Interviewer: How does a helical minibinder grip a patch of strands and loops that mixes greasy side chains, charges and exposed backbone? That is the problem posed by this CpXC domain-containing protein from Agathobacter.

The target sequence is MIKIEKSICHCGKCGKEFEVKWDVDYVSSYERSMGEEYEYEGEDTFYCPNCDNEIQGKLSIYEYPVGCFNYEQITDVEDSFATKQSYFKEPRVAFFDL

The starting binder is NKFLEMRNKMADIIKSHPELKEELERLVNSEEIDPMKIMQFFGLVHAEMQREYREKGLDVEALRELHVDVMEQFYKNKELVISFARDLLKEVNQ

A model of the two together, with the target as the first chain:
Amino acid sequence: MIKIEKSICHCGKCGKEFEVKWDVDYVSSYERSMGEEYEYEGEDTFYCPNCDNEIQGKLSIYEYPVGCFNYEQITDVEDSFATKQSYFKEPRVAFFDL
Amino acid sequence: NKFLEMRNKMADIIKSHPELKEELERLVNSEEIDPMKIMQFFGLVHAEMQREYREKGLDVEALRELHVDVMEQFYKNKELVISFARDLLKEVNQ
Repeated sequence: MIKIEKSICHCGKCGKEFEVKWDVDYVSSYERSMGEEYEYEGEDTFYCPNCDNEIQGKLSIYEYPVGCFNYEQITDVEDSFATKQSYFKEPRVAFFDL
Repeated sequence: NKFLEMRNKMADIIKSHPELKEELERLVNSEEIDPMKIMQFFGLVHAEMQREYREKGLDVEALRELHVDVMEQFYKNKELVISFARDLLKEVNQ
């Protein structure tokens, strides 16, 4: 089981930093030398609590080998004011049965 | 040596994260040492290293390549996992 901790979003319009919670779903896998690599993705929109900016992104998490974190990334970051200044800090990801 | 390089990088992370040090101690000192649990732990340490590399603008892709290379060797030889974990704990305690 993958647990995703709350992380931080920076609003590019007003500079407010606020907590966000990601949720991901399994999307694909493929065979590699240590067995299957699993990909999880979540797309979401988060709302700045200080202004009316809407900030979206996509979190990808890769599990390889099974039970082991391989890497994560956040892509496709946009906001409703097109500032190009909004960003996310990558969340801590833990495998729950440790 | 890729193993020495990875051990040193992991030790630096673990020294600054008491919860990771406690987990490493628990895994290595278990009555029945489970290599797959240790490999899972290595993934958690790697996740912290990726975050640090991103913050410092370091080469995350090179880190990923090193991690996968080392994990593939561990997957082929689980006894190497245990010996590496013991060496890692010694390094963390220095």

Designer: It needs nonpolar surface against the greasy parts and polar partners for the rest. Here the binder's third helix lies along the target's F69 to E72 and E90 to A94, while its fourth meets the target's M34. Every structure and effect we discuss is a computed prediction about that interface, not a measurement.

Interviewer: If the starting binder acquires F41Q, Q50V, R51I and E72D, which way does binding move?

Designer: Sharply downward, most likely, with no reliable pose. The binder's Q50 and R51 hydrogen-bond to target backbone, R51 pairs with the target's E72, and the binder's own E72 hydrogen-bonds to the target's S33. Valine and isoleucine side chains cannot make such bonds, but no single mutation can be blamed.

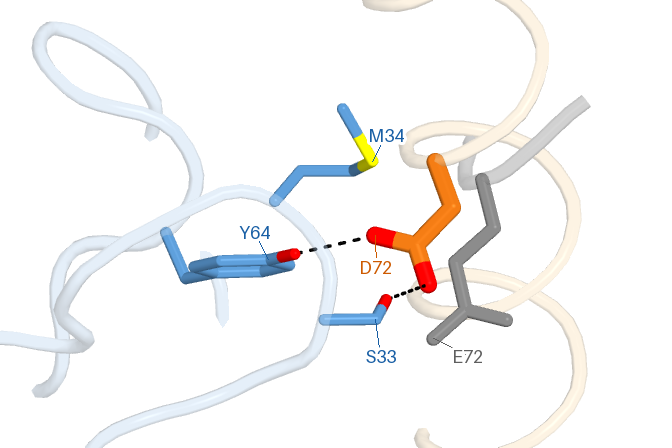
E72D near the target's S33, M34 and Y64, with the old side chain gray, the new one orange and target residues blue. The close-ups each come from a single predicted structure, whose polar contacts are dashed; the discussion ignores those that don't recur across predictions.

Interviewer: I only have budget for mutants that improve binding. Does V68L qualify?

Designer: It doesn't; predicted binding is flat. This fourth-helix valine only grazes the target. Leucine reaches the target's Y64 and the binder's M71 gains contact with the target's P65, but the binder's Q40 loses its backbone hydrogen bond, perhaps cancelling the benefit.

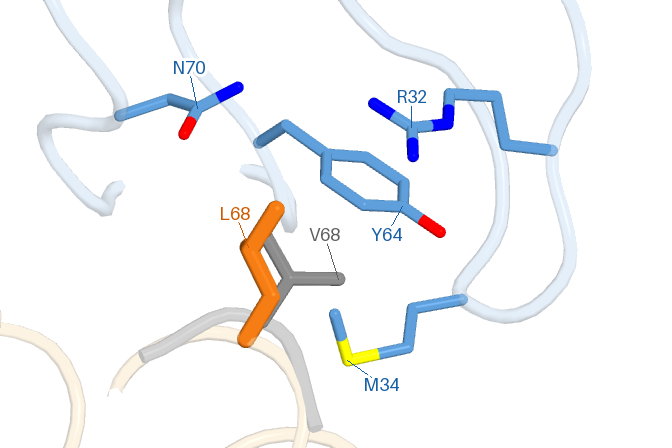
V68L among the target's R32, M34, Y64 and N70.

Interviewer: Is K37M likely to gain or lose affinity?

Designer: Likely neither. Lysine's salt bridge to the target's D97 gives way to a faint touch on its L98, and the binder's Q40 again loses its hydrogen bond. That charge pair appears dispensable.

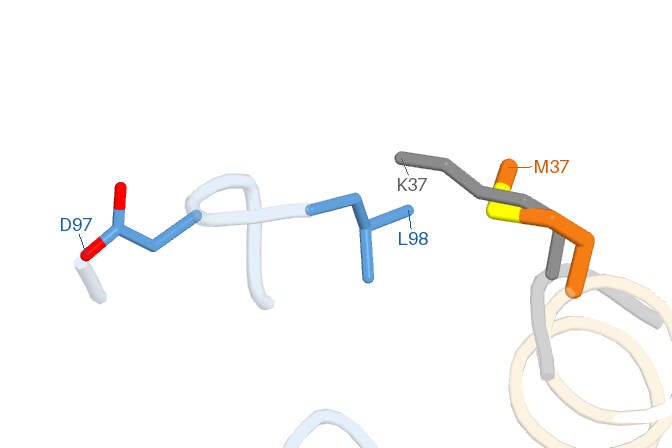
K37M beside the target's D97 and L98.

Interviewer: Would H46T bind any differently?

Designer: Yes, more strongly in the prediction, and it becomes the current lead. On the third helix, histidine rests against the target's F69 and hydrogen-bonds to its N70 backbone. Threonine keeps only the F69 contact. A smaller side chain may fit more easily, though the contacts alone don't explain the gain.

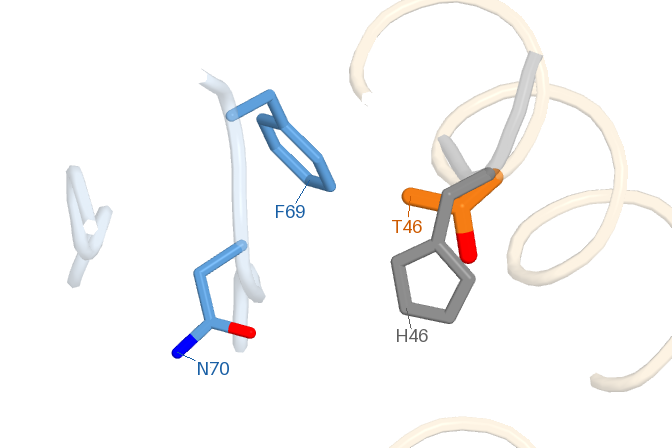
H46T beside the target's F69 and N70.

Interviewer: Suppose the current lead takes K37R, A47L, E48L and Q50G. Where does binding go?

Designer: Far down, most likely, and no pose is dependable. Leucine may crowd the target's F69 where alanine fitted, the binder's E48 can no longer pair with the target's R92, and glycine removes Q50's bonding side chain while tending to loosen helices. Their effects can't be separated.

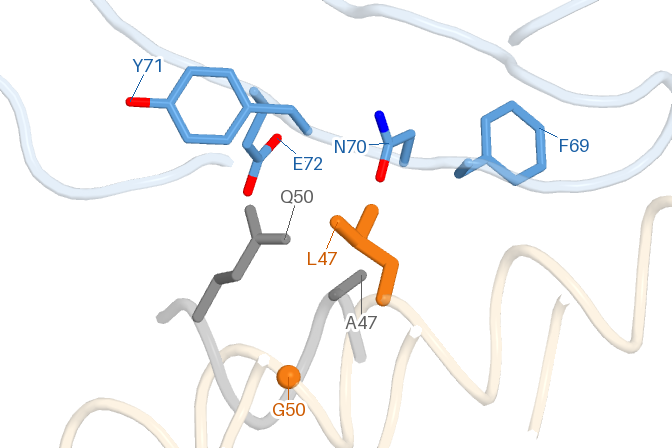
A47L and Q50G along the target's F69, N70, Y71 and E72.

Interviewer: Does R51F earn a place as an improvement?

Designer: No, predicted binding falls steeply. Arginine forms a salt bridge with the target's E72 and a hydrogen bond to its P91 backbone while lying against its R92. Phenylalanine keeps only the R92 contact, and the binder's Q40 bond also goes. I infer that arginine's polar bonds outweigh the nearby like charge.

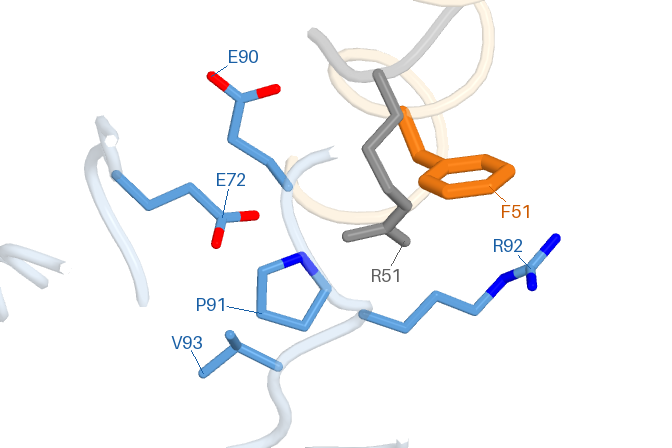
R51F near the target's E72, P91 and R92.

Interviewer: Assess Q40L, L44A, R54E and E72R together.

Designer: Likely to lose a great deal of affinity, with no trustworthy pose. The binder's R54 bonds to the target's E72 backbone and pairs with its E90, which glutamate would repel. Alanine also trims the side chain covering the target's A94, and leucine cannot make Q40's hydrogen bond. Any of the four could contribute.

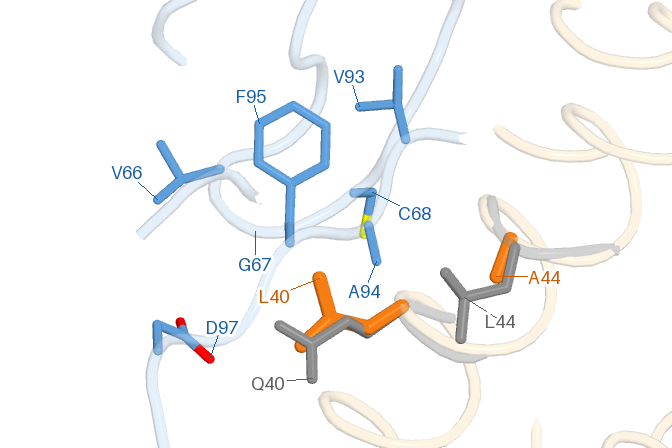
Q40L and L44A laid onto the earlier design's pose, near the target's G67, C68 and A94.

Interviewer: Would Y75W set the binder apart from the current lead?

Designer: Essentially no, by prediction. On the fourth helix, tyrosine sits against the target's M34, and the larger tryptophan reaches its P65 too. The binder's R51 and E72 also add contacts, yet none of this yields a clear benefit.

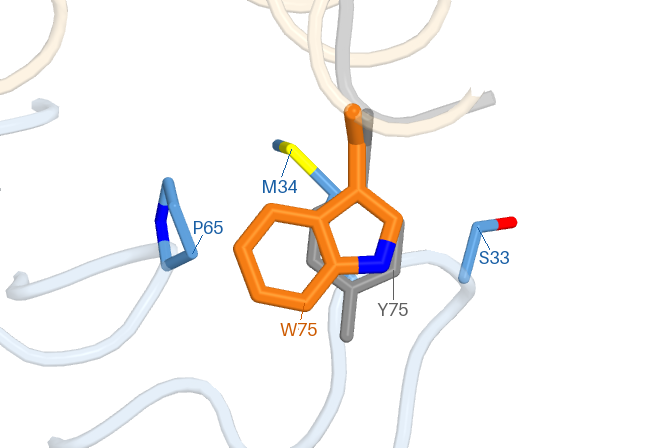
Y75W beside the target's S33, M34 and P65.

Interviewer: Which direction would S16Q move binding?

Designer: Probably nowhere. This position is on the first helix, and neither serine nor glutamine keeps contact with the target.

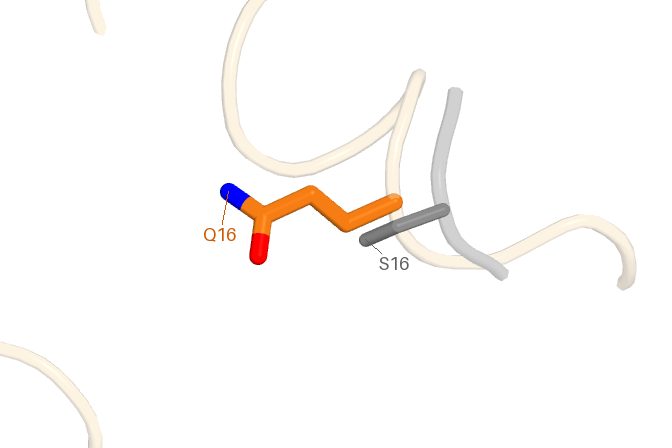
S16Q, with no target residue close enough to be drawn.

Interviewer: Is a mutant with T46W, A47K, R64L and H67S worth my budget?

Designer: It isn't; expected binding plunges and the pose becomes uncertain. The binder's small T46 and A47 both meet the target's F69, so bulky replacements may not fit. But the binder's R64, which lies against the target's Y71, changes too, so crowding is only one possibility.

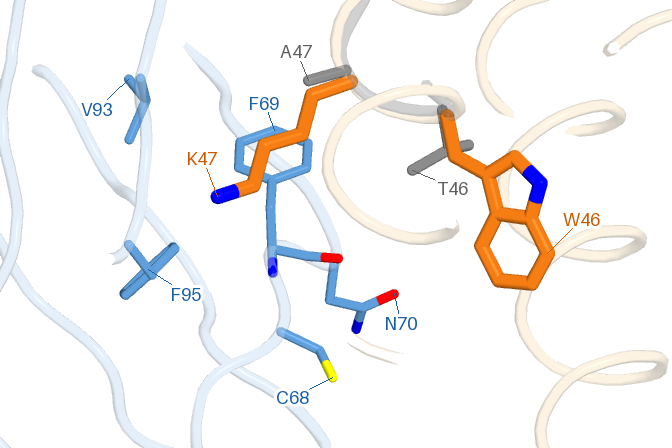
A47K and T46W laid onto the earlier design's pose, near the target's C68, F69 and N70.

Interviewer: Gain or loss for Q50M?

Designer: Neither; affinity probably holds. Glutamine hydrogen-bonds to the target's N70 backbone and touches its Y71. Methionine gives up the bond but covers both F69 and Y71, while the binder's T46 slips off F69. Nonpolar contact seems able to replace the bond here.

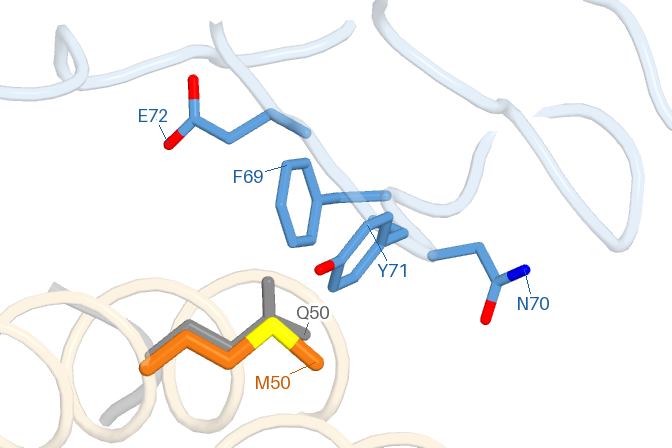
Q50M along the target's F69, N70 and Y71.

Interviewer: Would Q40M, F41L, E61P and Y75W together change anything?

Designer: Yes, binding is predicted to strengthen, and all four enter the current lead. Methionine trades glutamine's hydrogen bond to the target's G67 for packing against its G67, C68 and L98. Tryptophan again spans the target's M34 and P65, while the binder's L41 and P61 make no lasting contact. Since Y75W alone was neutral, methionine is a tempting explanation, but it isn't isolated.

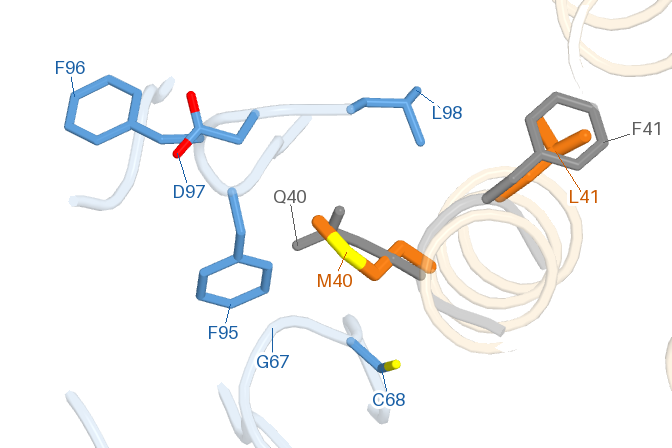
Q40M and F41L near the target's G67, C68, F96 and L98.

Interviewer: If the current lead acquires E72Q, what happens to binding?

Designer: It most likely drops a long way, leaving no credible pose. The binder's glutamate lies against the target's S33 and M34, and glutamine is nearly the same size but neutral. The charge may matter, perhaps because the target's R32 is close, but no salt bridge appears to confirm that.

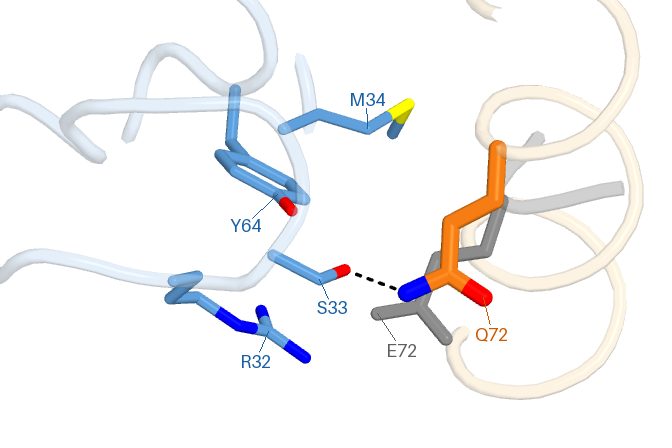
E72Q near the target's R32, S33, M34 and Y64.

Interviewer: Does V68M qualify as an improvement?

Designer: It doesn't; modelled binding is much weaker. Methionine reaches the target's Y64, as leucine did harmlessly in the starting design. Now, though, the binder's T46 and Q50 lose their packing against the target's F69 and Y71. The longer side chain may nudge the binder out of position.

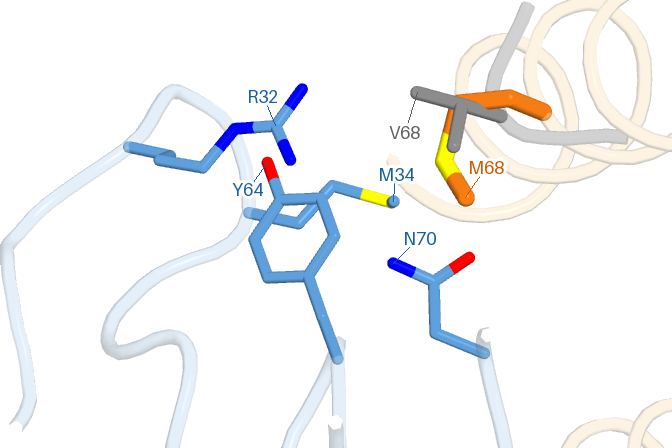
V68M among the target's R32, M34, Y64 and N70.

Interviewer: How do you assess R26K, T46N, W75F and N77D?

Designer: Likely to lose affinity. Asparagine at binder position 46 restores the hydrogen bond to the target's N70 backbone but leaves its F69. Phenylalanine keeps the target's M34 but misses its P65. The other two sites have no stable contact. Lost packing may be responsible, though the mutations come together.

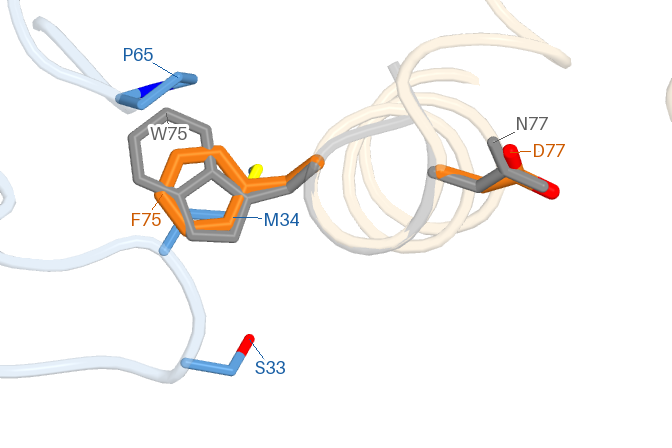
W75F and N77D, with the target's S33, M34 and P65.

Interviewer: Would E23K bind any differently from the current lead?

Designer: Yes, more strongly by prediction, so it is carried forward. On the second helix, glutamate has no regular partner, whereas lysine hydrogen-bonds to the backbone of L98, the target's last residue. The binder's R26 and K37 also engage L98, and its M40 reaches the target's F96. Positive charge plausibly suits this acidic end of the chain.

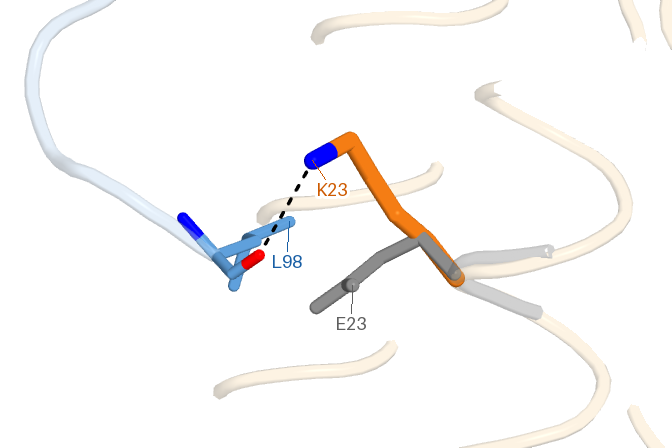
E23K beside the target's L98.

Interviewer: With L41R, L44I, R54K and E72R added, which way does binding go?

Designer: Steeply downward, most likely, without a convincing pose. Isoleucine reshapes the contact with the target's A94, and lysine may not reproduce arginine's bonds to the target's E72 and E90. Reversing the binder's E72 charge is suspect, given E72Q, but isn't isolated here.

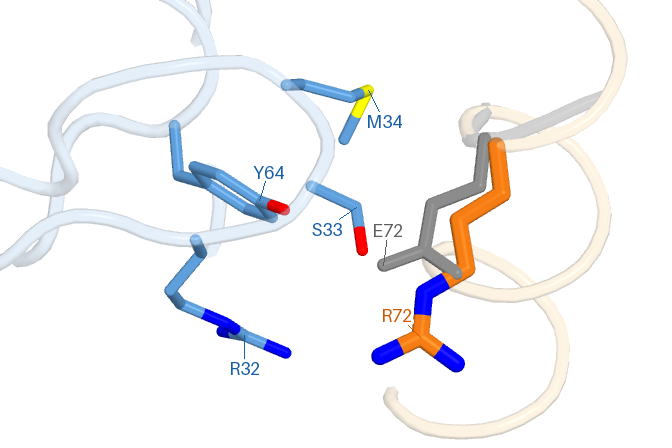
E72R laid onto the earlier design's pose, near the target's R32, S33, M34 and Y64.

Interviewer: Would E48W merit the budget?

Designer: No, predicted binding goes down. Tryptophan lies against the target's R92 but cannot replace glutamate's salt bridge to it. The binder's R51 also loses its salt bridge, and its K37 and T46 lose packing, suggesting that the disturbance spreads.

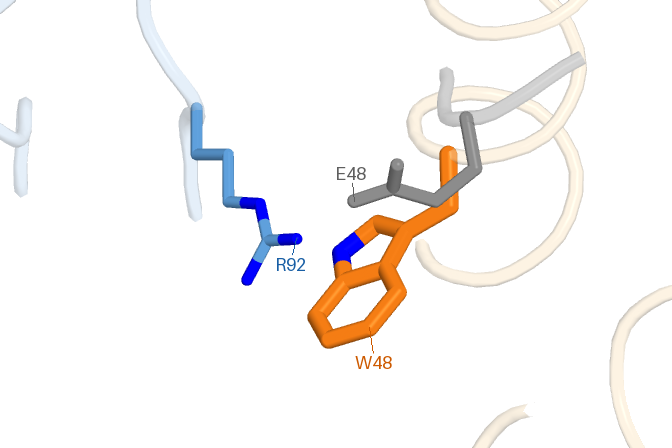
E48W beside the target's R92.

Interviewer: Which design comes out best overall?

Designer: The one carrying E23K, Q40M, F41L, H46T, E61P and Y75W. It is predicted to bind far better than the start, with a confidently modelled interface.

Its sequence is NKFLEMRNKMADIIKSHPELKEKLERLVNSEEIDPMKIMMLFGLVTAEMQREYREKGLDVPALRELHVDVMEQFWKNKELVISFARDLLKEVNQ

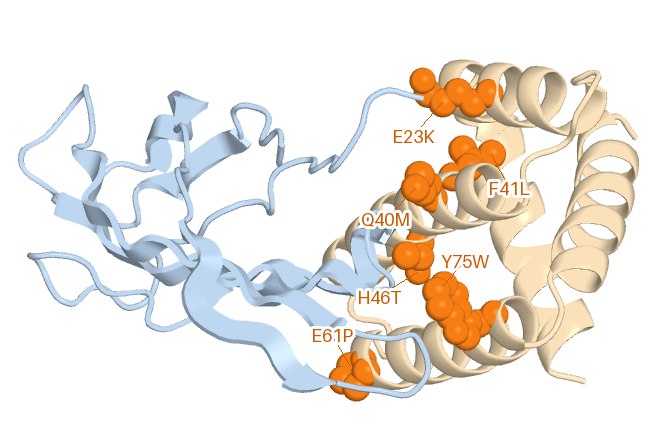
The whole final complex, with the target pale blue, the binder pale orange and side chains that differ from the start as orange spheres.

Interviewer: So what does this target want from a binder?

Designer: The predictions favor a charged network on the binder's third helix: glutamate at 48 for the target's R92, and arginines at 51 and 54 for its E72, E90 and nearby backbone. Beside that, they favor small side chains at binder positions 46 and 47 against the target's F69, with glutamine or methionine at 50. Lysine at 23 suits the target's terminal L98.

The best model also places methionine at 40 near that terminus, leucine at 44 on the target's A94, and methionine at 71 and tryptophan at 75 around its M34, although their separate benefits aren't established. The predictions favor keeping glutamate at binder position 72, and avoiding methionine at 68 or aromatic replacements at 48 and 51. Extra packing alone is not a dependable gain, especially when it costs a salt bridge in that central network.